The binder covers a surface on a LuxR-family transcriptional regulator from Actinomycetes, where a proline-containing loop runs beside helices bearing arginine and lysine side chains.

Target sequence: MTAPVQAGPTSSSVGPVRPLTQQELAVLQYVSEGLTYLEIAERTGYSRNGVLKTSTRILRKLDAKSQAHAVFLACQAGILDPKRRHGDHAGFAAHQYRGEEPCDRCWDGEREYRRERRAARKANAA

Starting minibinder, 76 residues: SDEEQLKTLLERLEQAEIEFKSESKNFNEARERVIKSGSTKAKNDLRDAQFDLDDAILWIGYLKMLIRKQREKIAQ

This is the structural model for those sequences.
Amino acid sequence: MTAPVQAGPTSSSVGPVRPLTQQELAVLQYVSEGLTYLEIAERTGYSRNGVLKTSTRILRKLDAKSQAHAVFLACQAGILDPKRRHGDHAGFAAHQYRGEEPCDRCWDGEREYRRERRAARKANAA
Amino acid sequence: SDEEQLKTLLERLEQAEIEFKSESKNFNEARERVIKSGSTKAKNDLRDAQFDLDDAILWIGYLKMLIRKQREKIAQ
């Protein structure tokens, strides 16, 4: 299992901070793009109540007062970059540049990228 | 201390496993309601239960990773 994405600021309690799930990251990305909860539900196939519940969990995990605050905190922490794709080598490299643990999507993309480069080198050397 | 940190992580994992069992039960009950009624509400409730279960699973996996790292640190 690859390392999960660590949520933003730590809670006030002792111990590790609960990470965002892939569903939570997807919803947060759509919020950052300006979509309404209804539009998010339509894009994802989630119910409106499911999107609201996911959004509330995001706020709790990020210790945010609003979705706008959550987007701001996530962008500052490098968890979220509205202009950057996740799940590829570039996304992995951006996490490393910020000194943060890459998300599961970026780990998966980086492993695929490295596998493809090894195969290309082997083919060229033959 | 490194040993106290390990103890804290193990206690967190114990609670996470209790949560996982509760969320697994909730998921199974929601699934049964979909089988019986097939209503839109039942289907939405199942999807919500799936999200809660996925969250619990992710938390357990993360804690197990942290425990593994902490044990390696202590073994140095």

All structures and effects on binding described here are computed, not measured. The binder meets the target mainly through its second helix, with support from its first. Each step tests several replacements together against the incumbent, the best design so far.

## Step 1: R12A+N44G+D54E

Binder Arg12 hydrogen-bonds to the backbone of target Val14, binder Asn44 rests against target Ser47, and binder Asp54 has no steady contact. The variant's predicted grip neither tightens nor loosens appreciably, and the starting design stays. None of the new residues holds a contact. Binder Leu63 gains packing against target Pro16, while binder Tyr62 loses its packing against target Gln6. The Arg12 and Asn44 contacts appear dispensable here.

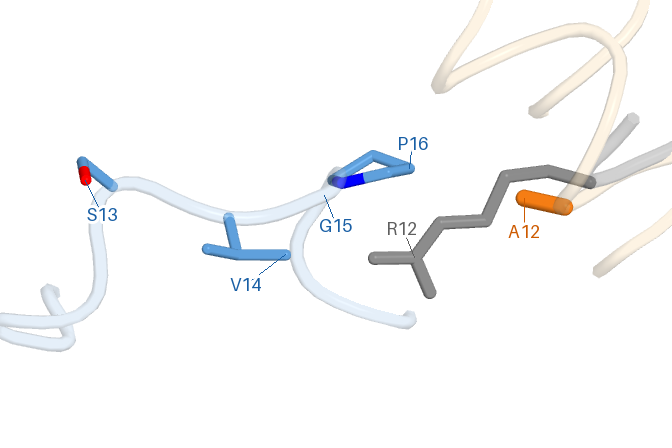
R12A beside target Val14 and Pro16, with the old side chain gray, the new one orange and target residues blue. Throughout, dashed lines are the polar contacts of just the one model drawn; the discussion ignores those that don't recur across predictions.

## Step 2: R12H+D54S+A56D

Binder Arg12 and Asp54 change again, along with Ala56, which grazes target Arg18. Compared with the incumbent, the variant shows a large loss of predicted affinity and is dropped. It has no reliable pose, so no contacts explain the loss. Possibly Asp56 crowds another negative charge against binder Asp55.

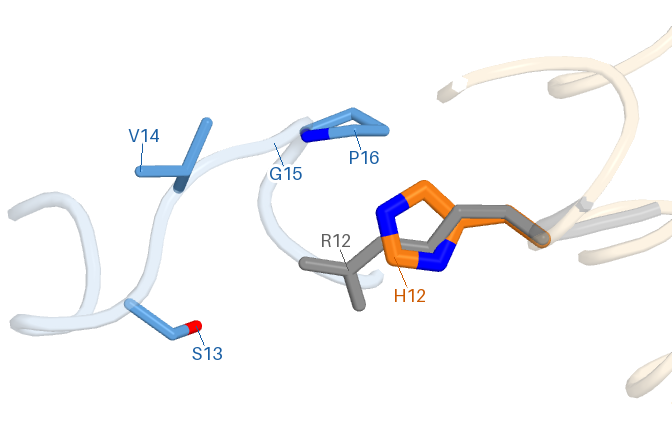
R12H overlaid on the incumbent's pose, near target Val14 and Pro16.

## Step 3: E19V+W59L+Y62F

Binder Glu19 forms a salt bridge with target Arg18, and binder Trp59 covers target Pro16, Arg18 and Pro19. Binder Tyr62 lies against target Pro4, Gln6 and Pro19, hydrogen-bonding to Gln6. The set seems to hurt predicted binding badly and is discarded. Its placement is uncertain, but losing a charge, a broad ring or a hydroxyl could each weaken the hold on the loop.

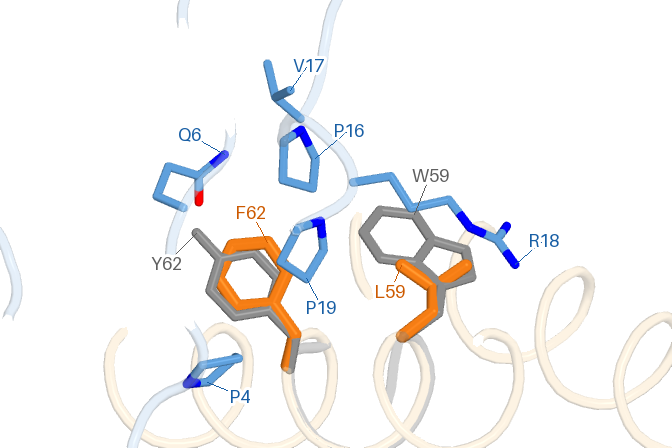
Y62F and W59L overlaid on the incumbent's pose, near target Gln6, Pro16 and Pro19.

## Step 4: E19L+D54N+Y62F

Binder Glu19, the partner of target Arg18, becomes hydrophobic, while binder Asp54 loses its charge and Tyr62 its hydroxyl. If these replacements go ahead, the incumbent is predicted to be much the better binder, so it stays. No dependable pose emerges. As in step 3, the missing salt bridge and hydroxyl are inseparable suspects.

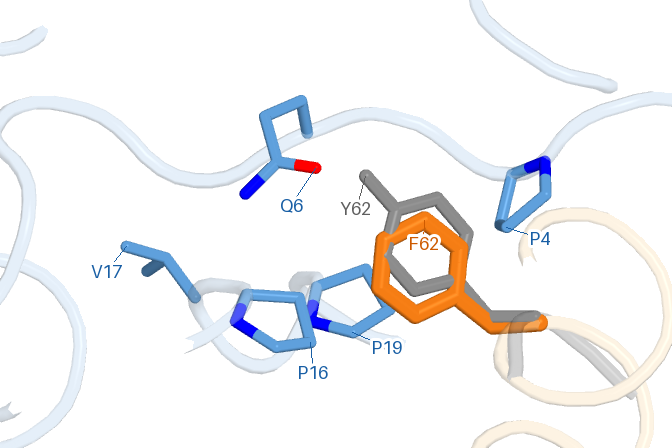
Y62F overlaid on the incumbent's pose, near target Pro4, Gln6 and Pro19.

## Step 5: F51M+D52E+D55N

Binder Phe51 sits against target Gln23 and Tyr46. Binder Asp52 pairs with target Lys53 and Arg57, and binder Asp55 with target Arg18, Arg57 and Lys61. So edited, the binder is expected to bind far less strongly and is set aside. It cannot be placed reliably. Neutralizing Asp55 beside this basic patch is one plausible cause.

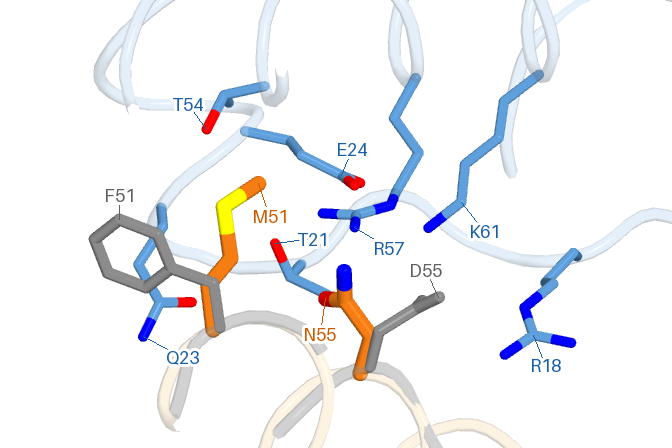
D55N and F51M overlaid on the incumbent's pose, near target Gln23, Arg57 and Lys61.

## Step 6: D48E+D55E+L58P

Binder Asp48 brushes target Gly50 and Lys53, binder Asp55 faces the basic patch, and binder Leu58 contacts target Pro4, Pro19 and Thr21. The variant's predicted affinity sinks far below that of the incumbent, which remains. The pose is unresolved. Both acids keep their charge, but longer side chains may fit poorly, and proline may distort the second helix.

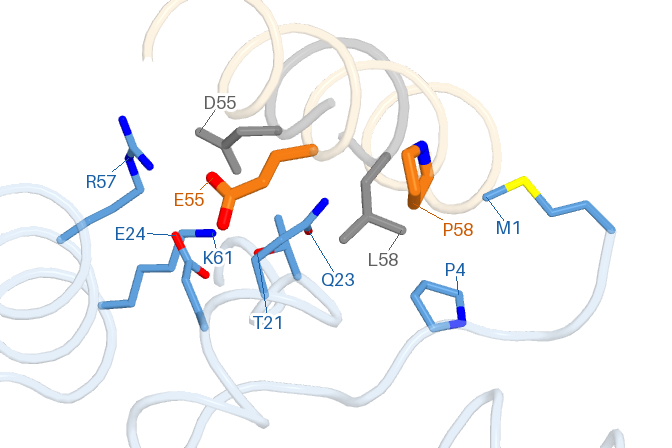
D55E and L58P overlaid on the incumbent's pose, near target Thr21, Arg57 and Lys61.

## Step 7: E19A+D52G+D54E

Binder Glu19 pairs with target Arg18, binder Asp52 with target Lys53 and Arg57, and binder Asp54 is unengaged. The modelled grip loosens sharply, and the variant is dropped without a trustworthy pose. Since D54E is tolerated in step 1, the lost salt bridges or glycine's flexibility are likelier causes.

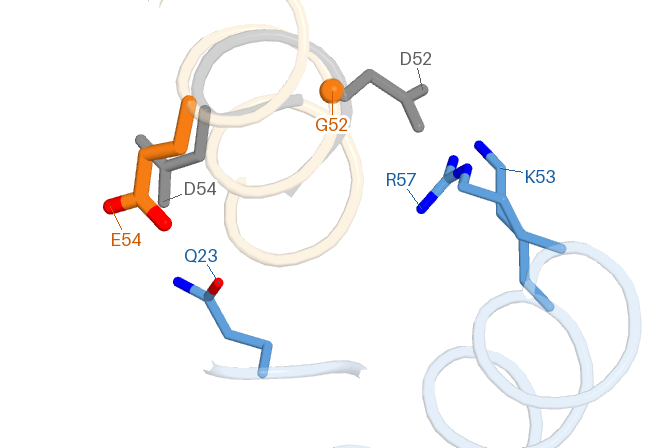
D52G and D54E overlaid on the incumbent's pose, near target Gln23, Lys53 and Arg57.

## Step 8: N44R+W59Y+L63K

Binder Asn44 meets target Ser47, binder Trp59 covers the target's loop, and binder Leu63 just reaches target Pro16. Relative to the incumbent, predicted affinity falls steeply, and the set is rejected. With placement uncertain, one guess is that a smaller ring and a charged lysine suit the nonpolar prolines poorly.

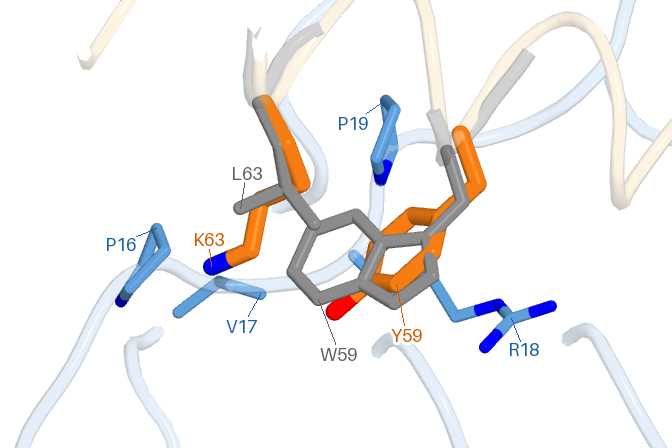
W59Y and L63K overlaid on the incumbent's pose, near target Pro16 through Pro19.

## Step 9: D52S+L58F+Y62F

Binder Asp52 engages the basic patch, while binder Leu58 and Tyr62 share target Pro4 and Pro19. The combination appears very harmful to predicted binding and is not kept. No clear pose shows whether the lost charge, added bulk or missing hydroxyl is responsible.

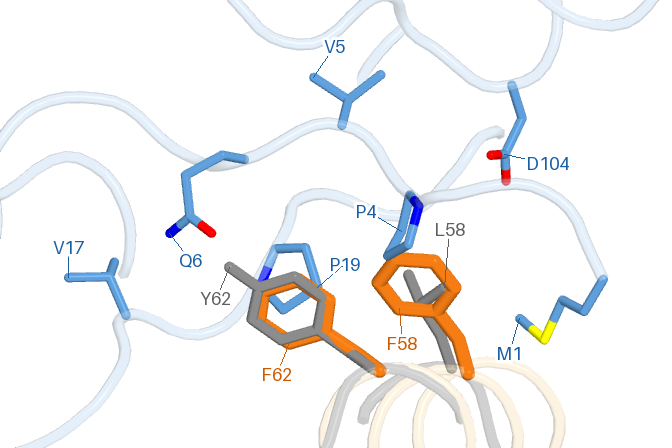
Y62F and L58F overlaid on the incumbent's pose, near target Pro4, Gln6 and Pro19.

## Step 10: F51W+D52E+D55N

Binder Phe51, against target Gln23 and Tyr46, grows larger, and the salt-bridging aspartates change as in step 5. If this set goes ahead, the incumbent is expected to bind far better, so it is retained. The pose is again uncertain. Similar losses with methionine and tryptophan cast suspicion on the shared D52E+D55N, though both might simply be poor substitutes for phenylalanine.

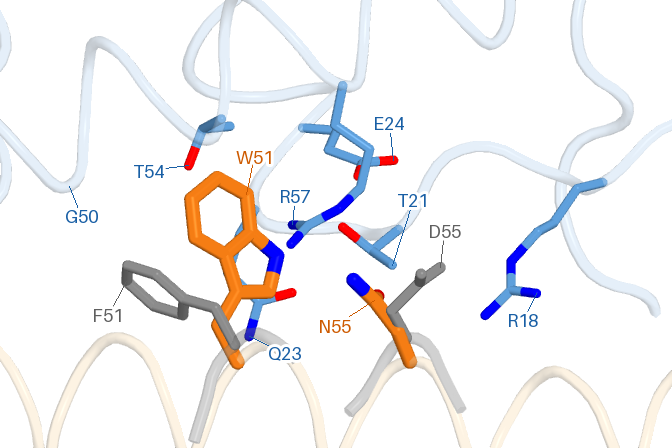
D55N and F51W overlaid on the incumbent's pose, near target Arg18, Gln23 and Arg57.

## Step 11: T8I+D45E+R47Q

Binder Thr8 and Asp45 lack steady contacts. Binder Arg47 hydrogen-bonds to the backbone of target Gly45 and leans on target Tyr46. With these replacements, the binder is predicted to bind much more strongly and becomes the incumbent. Gln47 keeps those contacts and adds a hydrogen bond to the backbone of target Ser47, while binder Ile8 and Glu45 form nothing steady. An amide both donates and accepts hydrogen bonds, which may suit this exposed backbone, although its contribution is not isolated.

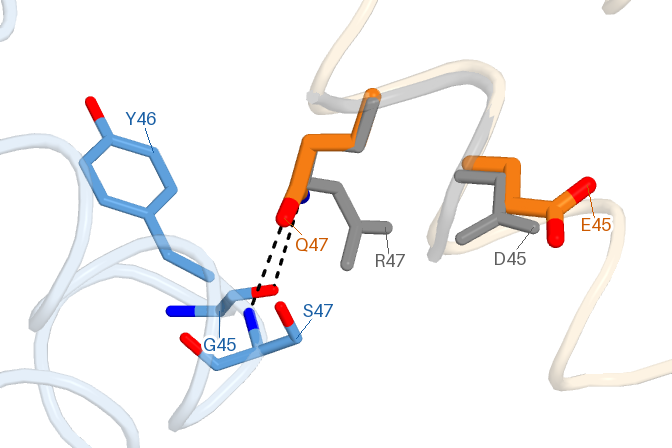
R47Q and D45E with target Gly45, Tyr46 and Ser47.

## Step 12: N44R+F51G+L66Y

Binder Asn44 contacts target Ser47, binder Phe51 target Gln23 and Tyr46, and binder Leu66 target Pro16. Computed affinity drops far below that of the new incumbent, which stays. Arg44 and Tyr66 keep their predecessors' partners, but Gly51 only grazes target Gln23, and binder Gln47 loses its bond to target Gly45. Removing the ring probably costs packing and may unsettle the neighboring helical turn.

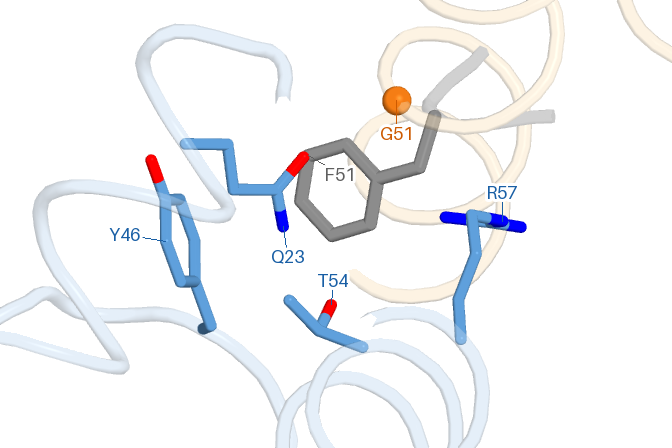
F51G with target Gln23, Tyr46, Thr54 and Arg57.

## Step 13: E19Q+D48Q+D55Q

Binder Glu19 and Asp55 pair with target Arg18, Asp55 also reaches target Lys61, and binder Asp48 skims target Lys53 and nearby residues. The predicted grip slackens greatly, and the variant is discarded. No pose is convincing, but glutamines cannot form salt bridges, so lost attraction to the basic patch is a likely reason.

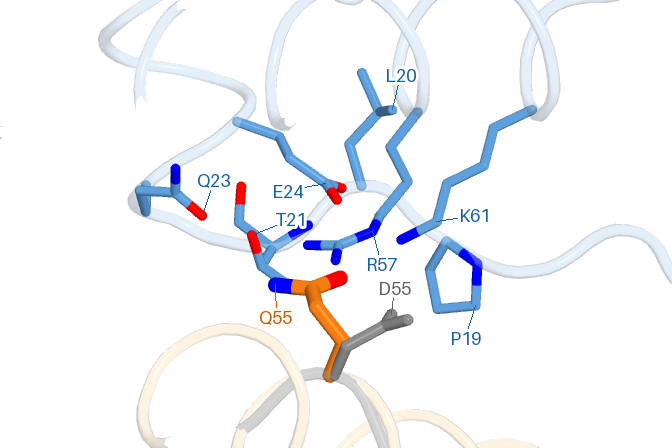
D55Q overlaid on the incumbent's pose, near target Thr21, Arg57 and Lys61.

## Step 14: R12N+N44F+I60V

Binder Arg12 now only brushes target Gly15 and Pro16, binder Asn44 rests on target Ser47, and binder Ile60 has no steady contact. Compared with the incumbent, the variant gains predicted affinity and takes its place. Binder Asn12 and Leu63 settle against target Pro16 as binder Leu66 withdraws. Phe44 lies on target Ser47, and Val60 stays unengaged. Rearranged packing around the proline, or the broader surface of Phe44, could explain the gain.

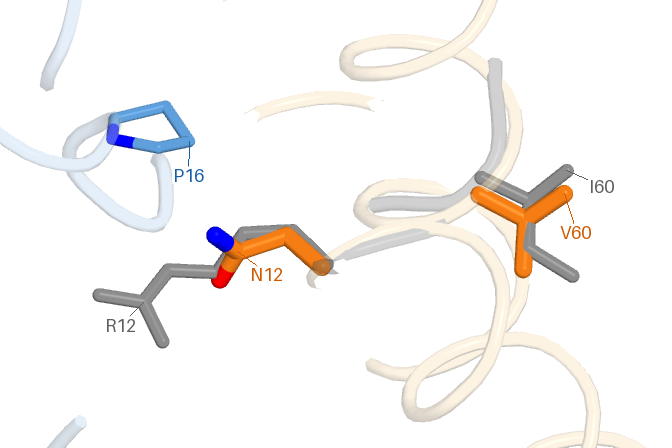
R12N and I60V with target Pro16, the previous binder overlaid on the new pose.

## Step 15: I8V+D55N+L58Y

Binder Ile8 lightly touches target Ser13 through Pro16. Binder Asp55 pairs with target Arg18 and Lys61, and binder Leu58 meets target Pro19 and Thr21. The set seems to damage predicted binding severely and is dropped. Its pose is undetermined. The loss fits every earlier replacement of Asp55, though tyrosine may also be too bulky at position 58.

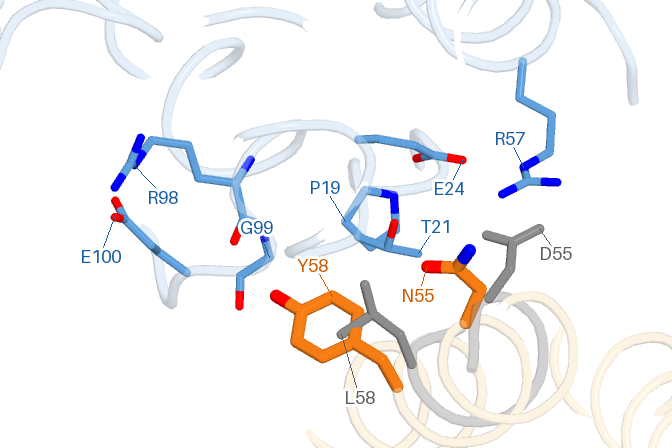
D55N and L58Y overlaid on the incumbent's pose, near target Pro19, Thr21 and Arg57.

## Step 16: F44N+K64I+K69E

Binder Phe44 lies on target Ser47, binder Lys64 has no steady partner, and binder Lys69 forms a salt bridge with target Glu101. If these replacements go ahead, the incumbent is predicted to be the better binder, so it stays. Asn44 still meets target Ser47, Ile64 is unengaged, and Glu69 loses target Glu101. The charge reversal plausibly contributes, as may the loss of the ring.

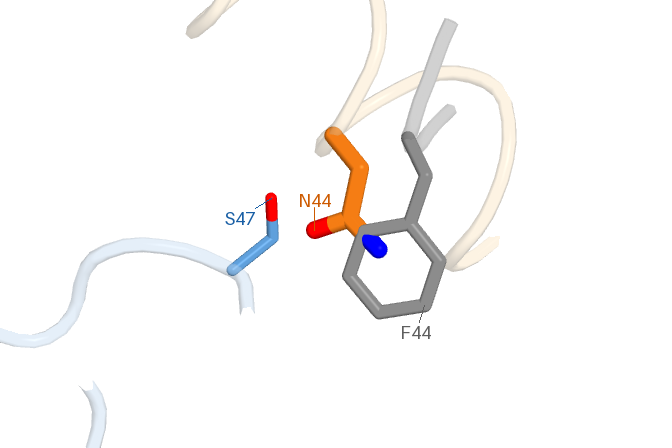
F44N beside target Ser47.

## Step 17: Q47W+L58Y+Y62S

Binder Gln47 bonds to the backbone of target Gly45 and Ser47. Binder Leu58 contacts target Pro19 and Thr21, and binder Tyr62 now meets target Pro19 and Gly99. Edited this way, the binder is expected to bind far less strongly and is rejected. Without a reliable pose the cause is open, but the lost amide and reshaped packing around target Pro19 are candidates.

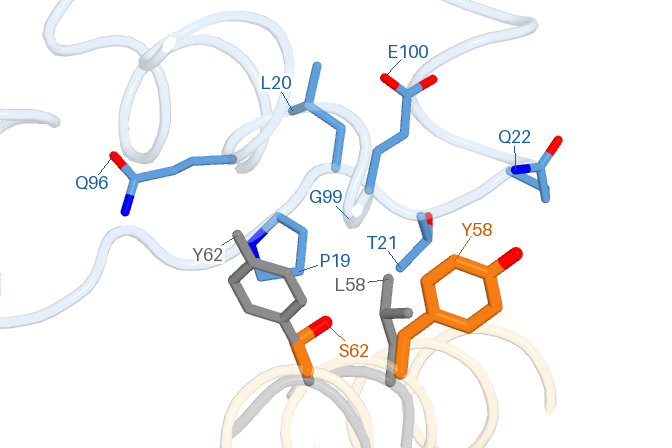
Y62S and L58Y overlaid on the incumbent's pose, near target Pro19, Thr21 and Gly99.

## What the target favors

The best design comes from step 14 and carries T8I+R12N+N44F+D45E+R47Q+I60V. It is predicted to bind far better than the starting design, with a confidently modelled interface.

Final sequence: SDEEQLKILLENLEQAEIEFKSESKNFNEARERVIKSGSTKAKFELQDAQFDLDDAILWVGYLKMLIRKQREKIAQ

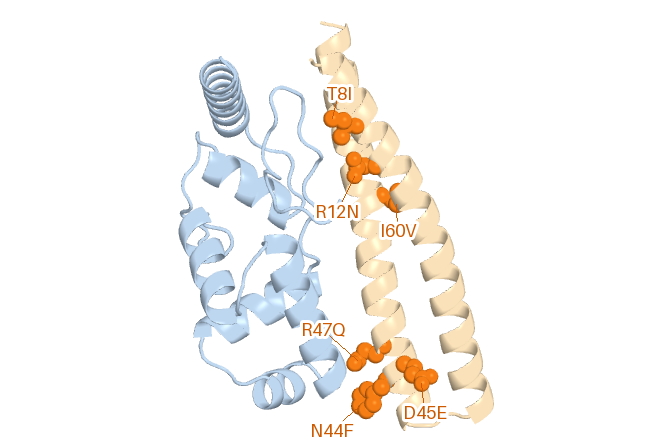
The final complex, with the target pale blue, the binder pale orange and side chains that differ from the start as orange spheres.

Because replacements always come in groups, preferences at single positions are inferences. The predictions favor acids at binder Glu19, Asp48, Asp52 and Asp55, facing the patch formed by target Arg18, Lys53, Arg57 and Lys61. They favor nonpolar and aromatic packing around it, with binder Phe51 on target Gln23 and Tyr46, and binder Leu58, Trp59, Tyr62 and Leu63 along the loop bearing target Pro16 and Pro19. At the edges, they favor an amide at binder position 47 for backbone hydrogen bonds, and more tentatively binder Asn12, Phe44 and a lysine at 69 opposite target Glu101.

The predictions disfavor sets that neutralize the interface acids or lengthen those aspartates, shrink the binder's rings at 51, 59 or 62, remove the Tyr62 hydroxyl, or put proline or an aromatic residue at 58. Both predicted gains come from changes at the periphery that leave this charged and aromatic center intact.